Nanobody design against a Nicotiana SKP1-like protein

Target, the SKP1-like protein from Nicotiana: MAEAASSTTEKKFLTLKSSHGDEFELEESIAIQSVIIKNMVEDGCSSSVIPLSNVDTETLIKIIDYLKMHSSTSSNEEEIENFDKEFVSIGFKTIFKILEAANFLDINNLLEMCAEAVANRIKNKTPEAV

Starting nanobody: QVQLQESGGGLVQPGGSLRLSCIASGRTSSIYSMGWFRQVPGKERTFVSGITLLLDSTYYVNSVKGRFTISRDRAKNTVYLQMNSLKPEDTAVYYCAAELRGEDDKYWGQGTQVTVSS

Predicted starting complex, target first:
């Protein structure tokens, strides 16, 4: 019999640890939307806690929520668009914290969305003369 | 503004159970997320459990995983924390917190005391 699927199809989990020391379990398939985490997995660095010393608990929760929505195969395009609109409806400082964390974790879609949201907030506050 | 009112705290023996409730009123349609924090005298508030209202995803710190369950009633703007297998180290003032859209600061309840003691 030809050897097809050599891999074990078991769910793999990673543990992310916030700057406050709070730990959160996340499926590997969801977490690899971060290029940093994807590289760790591909290099065989797994099975331990991944400390995120610059990401506080509340920021990490929001990032995990984003990653779950954007990895879901059951969510349609409209659901994802509505989620993204609501996601950036939070406070300005909170968006900026998420932007910084997305940059650190190399989550490009999240980084771009947050950067656009920050720019829109600045544009609406103080229009500059050219 | 949002107002948060906790209830359900009390004195319980180790291994006992309590259920905390947090009722939100006011601008409740603006609430983005809700959660529970706890504070021991002389220390800062620490996260216990939270629920995101977009996905209803639940989160727990490791020390309470498997013992505490957060849930909510969307129609009543109420969040619950079911606390089982309580330990003396769970003794604290428990605060409900809400995050509103467009606002960086959280809204807090006044707190409810939980005391786990023989």
């Amino acid at each position: 019999m030809a050897e097809a699927a050599s891999s074990t199809t078991e769910k793999k989990f990673l543990t992310l640890k916030s700057s406050h020391g709070d730990e959160f379990e996340l499926e590997e398939s969801i977490a690899i939307q971060s290029v940093i985490i994807k590289n760790m997995v591909e290099d065989g660095c797994s099975s331990s806690v991944i400390p995120l010393s610059n990401v506080d608990t509340e920021t990490l929760i929001k990032i995990i929520d984003y990653l779950k929505m954007h990895s879901s195969t059951s969510s349609n395009e409209e659901e994802i668009e509505n989620f993204d609109k609501e996601f950036v409806s939070i406070g300005f400082k909170t968006i900026f914290k998420i932007l910084e964390a997305a940059n650190f974790l190399d989550i490009n879609n999240l980084l771009e969305m947050c950067a656009e949201a920050v720019a829109n907030r600045i544009k609406n506050k103080t229009p500059e003369a050219v | 503004q949002v107002q948060l009112q906790e209830s359900g705290g009390g004195l319980v023996q180790p291994g006992g159970s309590l259920r905390l409730s947090c009722i939100a009123s006011g601008r409740t349609s603006s609430i983005y997320s809700m959660g529970w924090f706890r504070q021991v005298p002389g220390k800062e508030r620490t996260f216990v459990s939270g629920i995101t209202l977009l996905l209803d995803s639940t989160y727990y710190v490791n020390s309470v995983k498997g013992r505490f369950t957060i849930s909510r009633d969307r129609a009543k703007n109420t969040v619950y924390l079911q606390m089982n297998s309580l330990k003396p180290e769970d003794t604290a003032v428990y605060y409900c917190a809400a995050e509103l859209r467009g606002e960086d600061d959280k809204y807090w309840g006044q707190g409810t005391q939980v005391t786990v003691s023989s």

All structures and outcomes here were computed, so each verdict reflects a prediction rather than a measured affinity.

1. L55V in CDR2 with E103M in CDR3 was predicted to be harmless, and the starting design remained the parent. The shorter Val55 traded the target's Phe83 for Met69, another hydrophobic partner, while Met103 only grazed the target, as glutamate had. The binder's Tyr59 gained a hydrogen bond to the backbone of target Asp65.

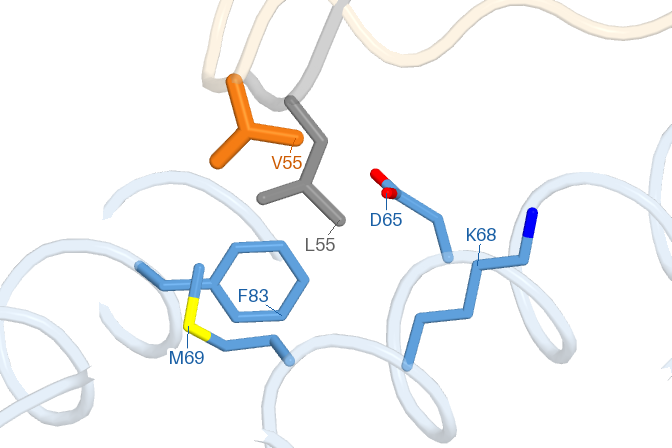
L55V, with the old side chain in gray, the new one in orange, and target Asp65, Lys68, Met69 and Phe83 in blue. Here and below, any dashes link polar atoms that lie close in one sampled model; only those that persist from model to model count as bonds in the text.

2. S57Y and Y59R in CDR2, with R101G in CDR3, left predicted binding about level and were not kept. Tyr57 rested against target Asp65, and Arg59 formed a salt bridge with it but sat near the like-charged target Lys62. Gly101 gave up arginine's salt bridge to target Glu86. Gains and losses may have cancelled.

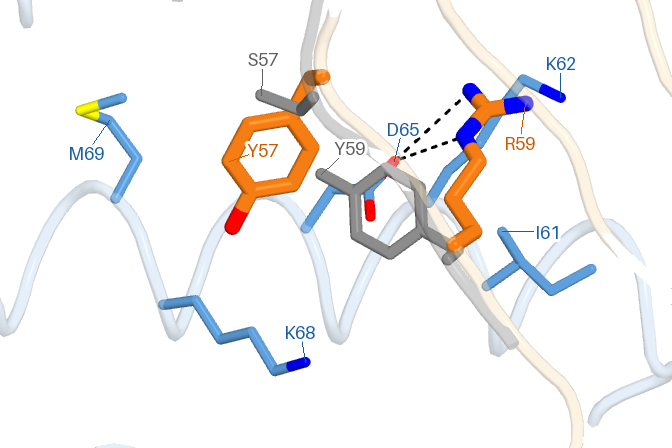
Y59R and S57Y near target Ile61, Lys62 and Asp65, with the parent laid onto the new pose.

3. Y32V in CDR1, with R101Y and G102N in CDR3, weakened predicted binding. Val32 lost most of the aromatic ring's contact with target Glu86 and Ile90, and Tyr101 could not form the Glu86 salt bridge. Asn102 hydrogen-bonded to target Arg121, but glycine's backbone bond to target Ser89 disappeared.

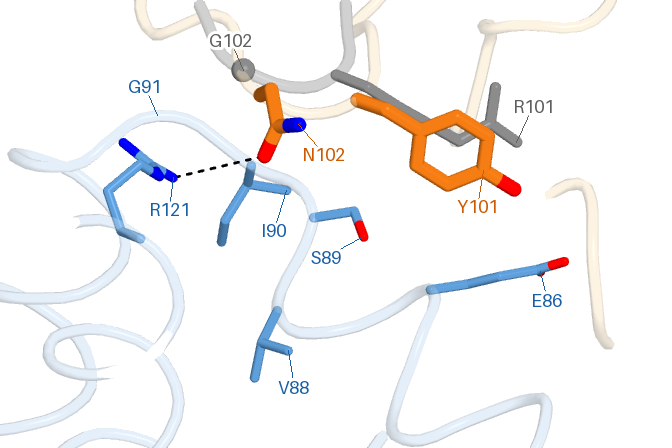
G102N and R101Y beside target Glu86, Ser89 and Arg121.

4. Y59F with the CDR3 edit D104N was harmless by the model, and the parent stood. Phe59 added target Phe24 and Ile64 to its Ile61 contact. Asn104, shaped much like aspartate, kept the hydrogen bonds to the backbone of target Phe92 and Lys93, though it lost those to Thr94.

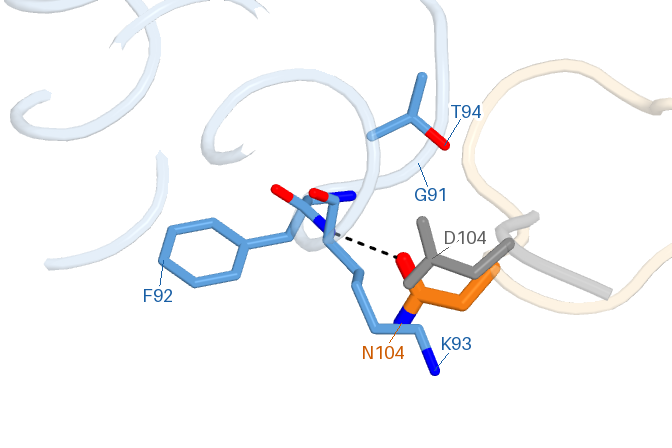
D104N beside target Gly91, Phe92, Lys93 and Thr94.

5. The mutant combining Y32M, T52H and R101Q was less likely to bind, by the model. Met32 exchanged target Glu86 for Ser89, and the neutral Gln101 lost its salt bridge, so both edits loosened the hold on Glu86. In CDR2, His52 found no lasting partner where threonine had brushed target Asp65.

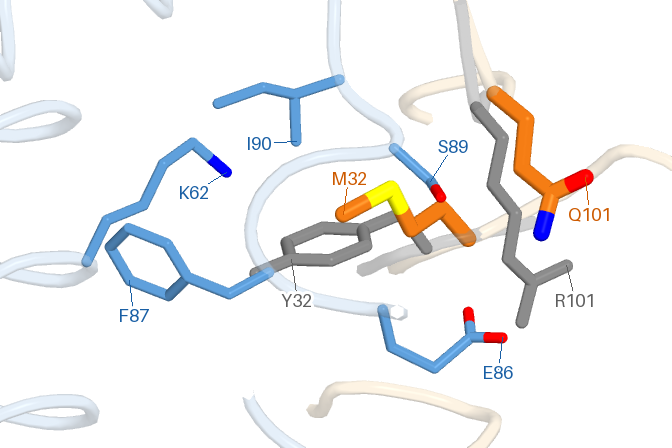
Y32M and R101Q near target Glu86, Ser89 and Ile90.

6. S57D with D104T was predicted to be harmful. Asp57 put a negative charge next to the target's Asp65. Thr104 still touched target Lys93 but made none of aspartate's hydrogen bonds. Repulsion, the lost bonds or both could have been responsible.

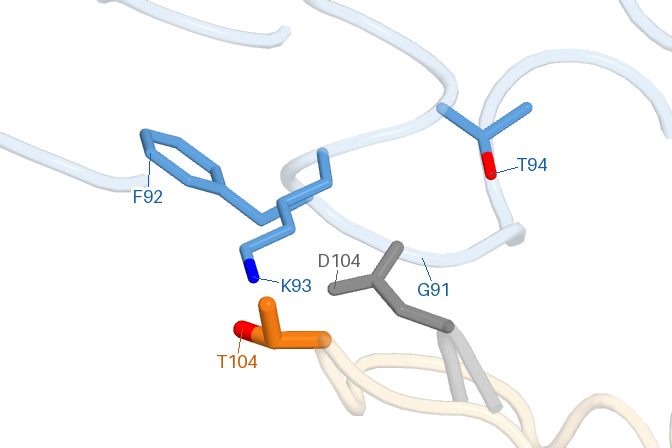
D104T with target residues Gly91 through Thr94.

7. Y59G with D104Y gave weaker predicted binding. Gly59 had no side chain to lay against target Ile61, and the bulky Tyr104 only skimmed target Phe92 and Lys93, without hydrogen bonds. The nanobody shifted: its framework Asn62 engaged target Gly21 and Asp22, while its Phe47 left target Phe24.

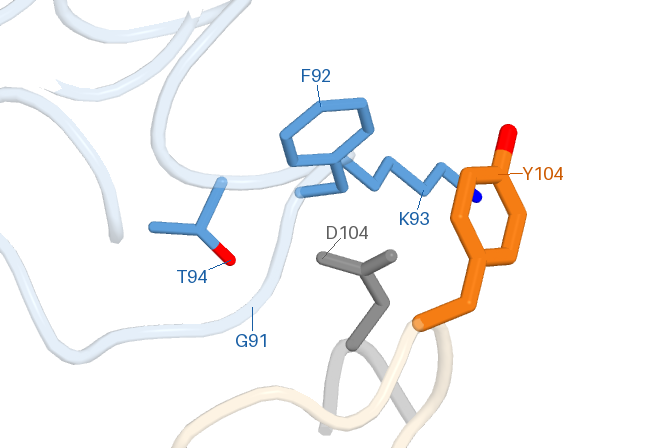
D104Y near target Gly91, Phe92, Lys93 and Thr94.

8. The model judged L55F with D104H harmful. The larger Phe55 reached target Met69 as well as Phe83, but His104 retained only a contact with target Lys93. The missing hydrogen bonds at binder position 104 seemed the likelier cause, although neither edit was tested alone.

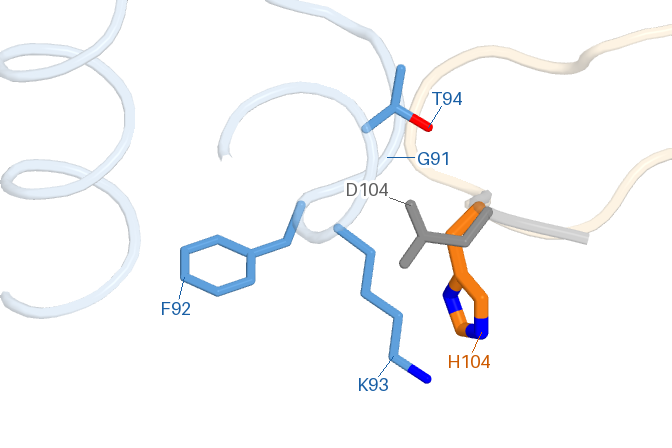
D104H alongside target Gly91 through Thr94.

9. L55I with S57K made predicted binding far weaker. Ile55 lost target Phe83 and found no stable replacement, while Lys57 lay against target Asp65 without forming a salt bridge. The binder's Phe47 also left target Phe24, and its Asp104 lost a hydrogen bond to target Thr94 while gaining contact with Phe92. These scattered changes suggested that the pair disturbed how the nanobody sat.

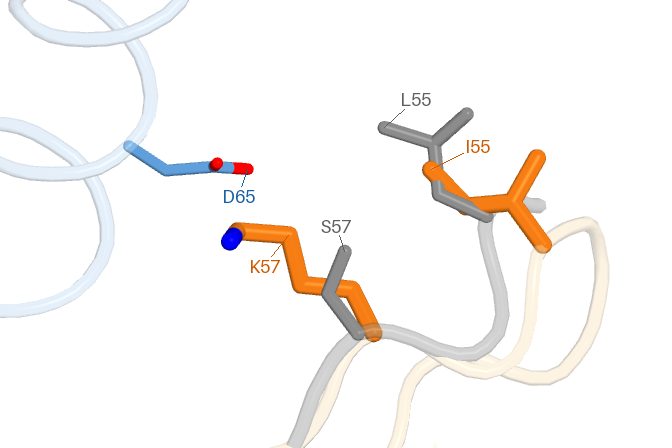
L55I and S57K near target Asp65, with the parent laid onto the new pose.

10. Y32S, S57L and D104S together were predicted to be very harmful. Both small serines made only glancing contact where their predecessors had been well seated. CDR3 also lost its salt bridge to target Glu86 and its backbone bond to Ser89. New contacts, from Leu57 to target Phe83 and from the binder's Glu99 to target Thr94, apparently could not compensate.

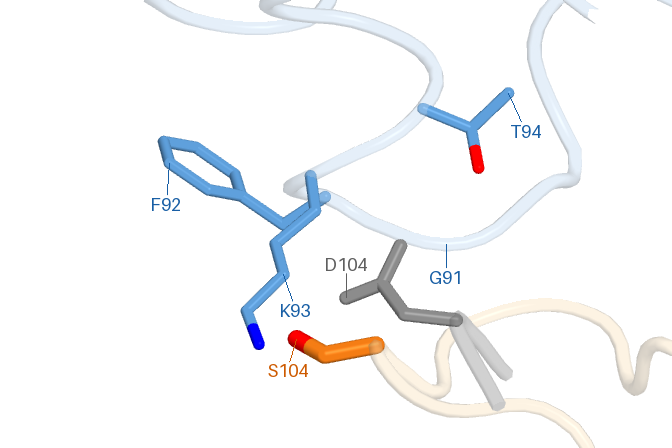
D104S next to target Gly91, Phe92, Lys93 and Thr94.

11. Y32F with L55I strengthened predicted binding, and this mutant became the parent. Lacking the hydroxyl, Phe32 kept target Ile90 and met Lys62 in place of Glu86. Ile55 touched target Asp65 and Phe83, and the binder's Leu54 gained target Phe87. Better hydrophobic packing was a plausible reason. Since L55I also appeared in mutant 9, that loss probably involved S57K or the pairing.

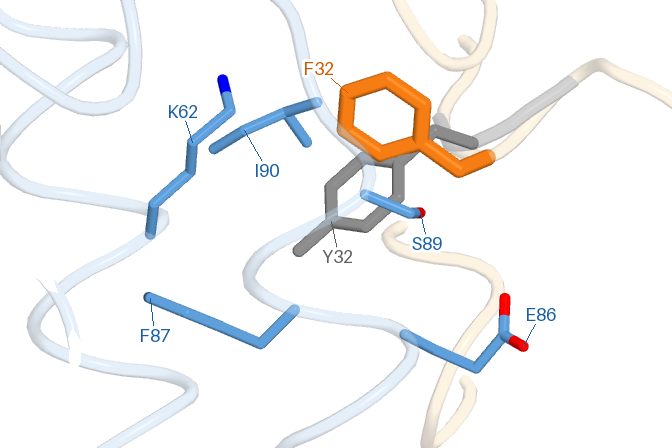
Y32F among target Lys62, Glu86, Phe87 and Ile90.

12. With Y59Q, R101N and D104Y, the nanobody was far less likely to bind, by the model. It could not be placed reliably, so its new contacts were unknown. The edits removed Tyr59, which in this parent covered target Phe24, Ile61 and Ile64 and hydrogen-bonded to Asp65, along with the salt-bridging Arg101 and the backbone-binding Asp104.

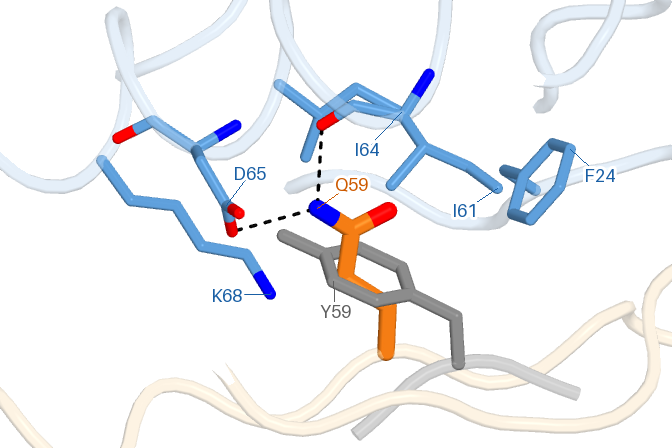
Y59Q with target Phe24, Ile61, Ile64 and Asp65.

13. F32D, the CDR2 edit L54R and R101Q sharply weakened predicted binding. Asp32 lost target Ile90 and scarcely reached Lys62. Arg54 took over the salt bridge to target Glu86 that Gln101 gave up, but lost leucine's contacts with target Phe83 and Phe87. Charged side chains seemed poor substitutes on this largely hydrophobic patch.

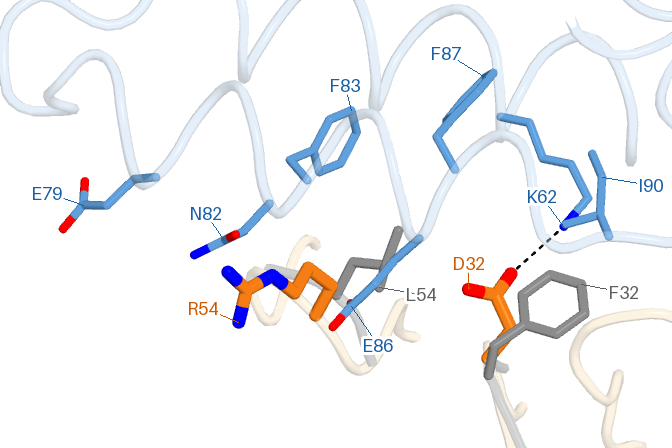
L54R and F32D near target Lys62, Phe83, Glu86, Phe87 and Ile90.

14. S33D in CDR1, with G102Y and E103D, was predicted to be helpful, and all three edits passed into the parent. Asp33 formed a salt bridge with target Lys62, where serine had made no lasting contact. Tyr102 preserved the backbone bond to target Ser89 and added packing against Ser89 and Arg121. Asp103 remained peripheral, so the other two edits offered the likelier explanation, though neither was isolated.

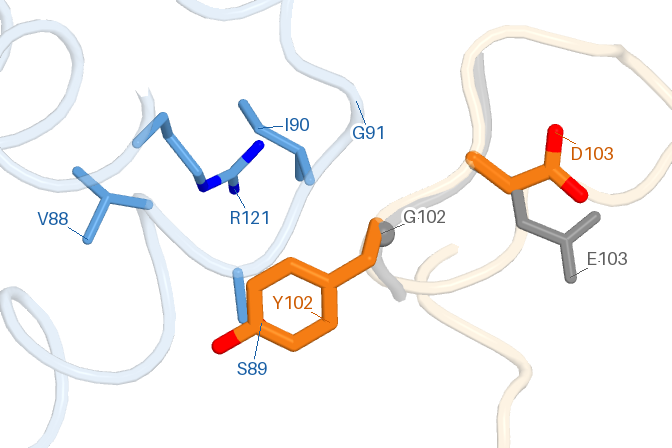
G102Y and E103D beside target Ser89, Ile90, Gly91 and Arg121.

15. I55L with D56G, both in CDR2, gave stronger predicted binding and was kept. The restored Leu55 reached target Met69 as well as Asp65 and Phe83. Position 56 had no stable contact before or after, so any effect of glycine was presumably on loop shape. The binder's Tyr59 swapped its hydrogen bond to the target's Asp65 backbone for one to Lys68, and its Asp104 gained contact with target Phe92 but lost a bond to Thr94.

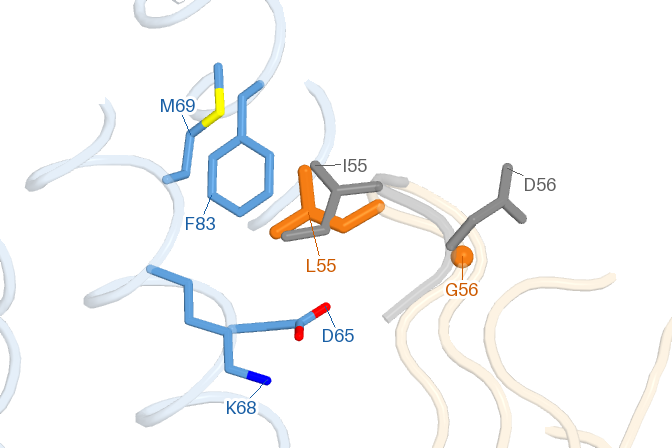
I55L and D56G near target Asp65, Lys68, Met69 and Phe83.

Mutant 15 was the best design overall, with far stronger predicted binding than the start and a confidently modelled interface. It carried Y32F, S33D, D56G, G102Y and E103D.

Final nanobody: QVQLQESGGGLVQPGGSLRLSCIASGRTSSIFDMGWFRQVPGKERTFVSGITLLLGSTYYVNSVKGRFTISRDRAKNTVYLQMNSLKPEDTAVYYCAAELRYDDDKYWGQGTQVTVSS

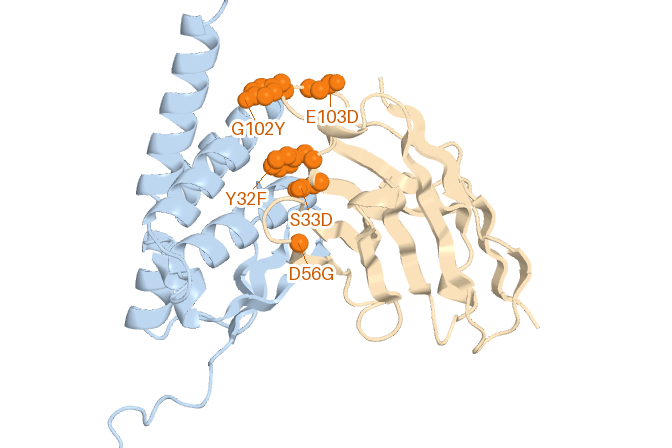
The final complex, with the target in pale blue, the binder in pale orange and the side chains that differ from the start as orange spheres.

The predictions favored hydrophobic binder side chains against the target's helices: Phe32 on Ile90, Leu54 on Phe83 and Phe87, Leu55 on Met69 and Phe83, and Phe47 and Tyr59 on Phe24 and Ile61. Position 59 also accepted phenylalanine or arginine in combination with other edits. Complementary charges surrounded these contacts, with the binder's Asp33 and Glu99 at target Lys62, Lys106 at target Glu58, and Arg101 at target Glu86, although one mutant lost that last bridge without net cost.

In CDR3, the model preferred aspartate at 104, or tolerated asparagine, to hydrogen-bond with the backbone of target Phe92 and Lys93. Tyrosine at 102 suited target Ser89 and Arg121. The changes to avoid, each seen only alongside other edits, were other substitutions at 104, loss of the aromatic ring at 32, arginine at 54, glycine or glutamine at 59, and either charge at 57, where the best design's small serine hydrogen-bonded to target Asp65.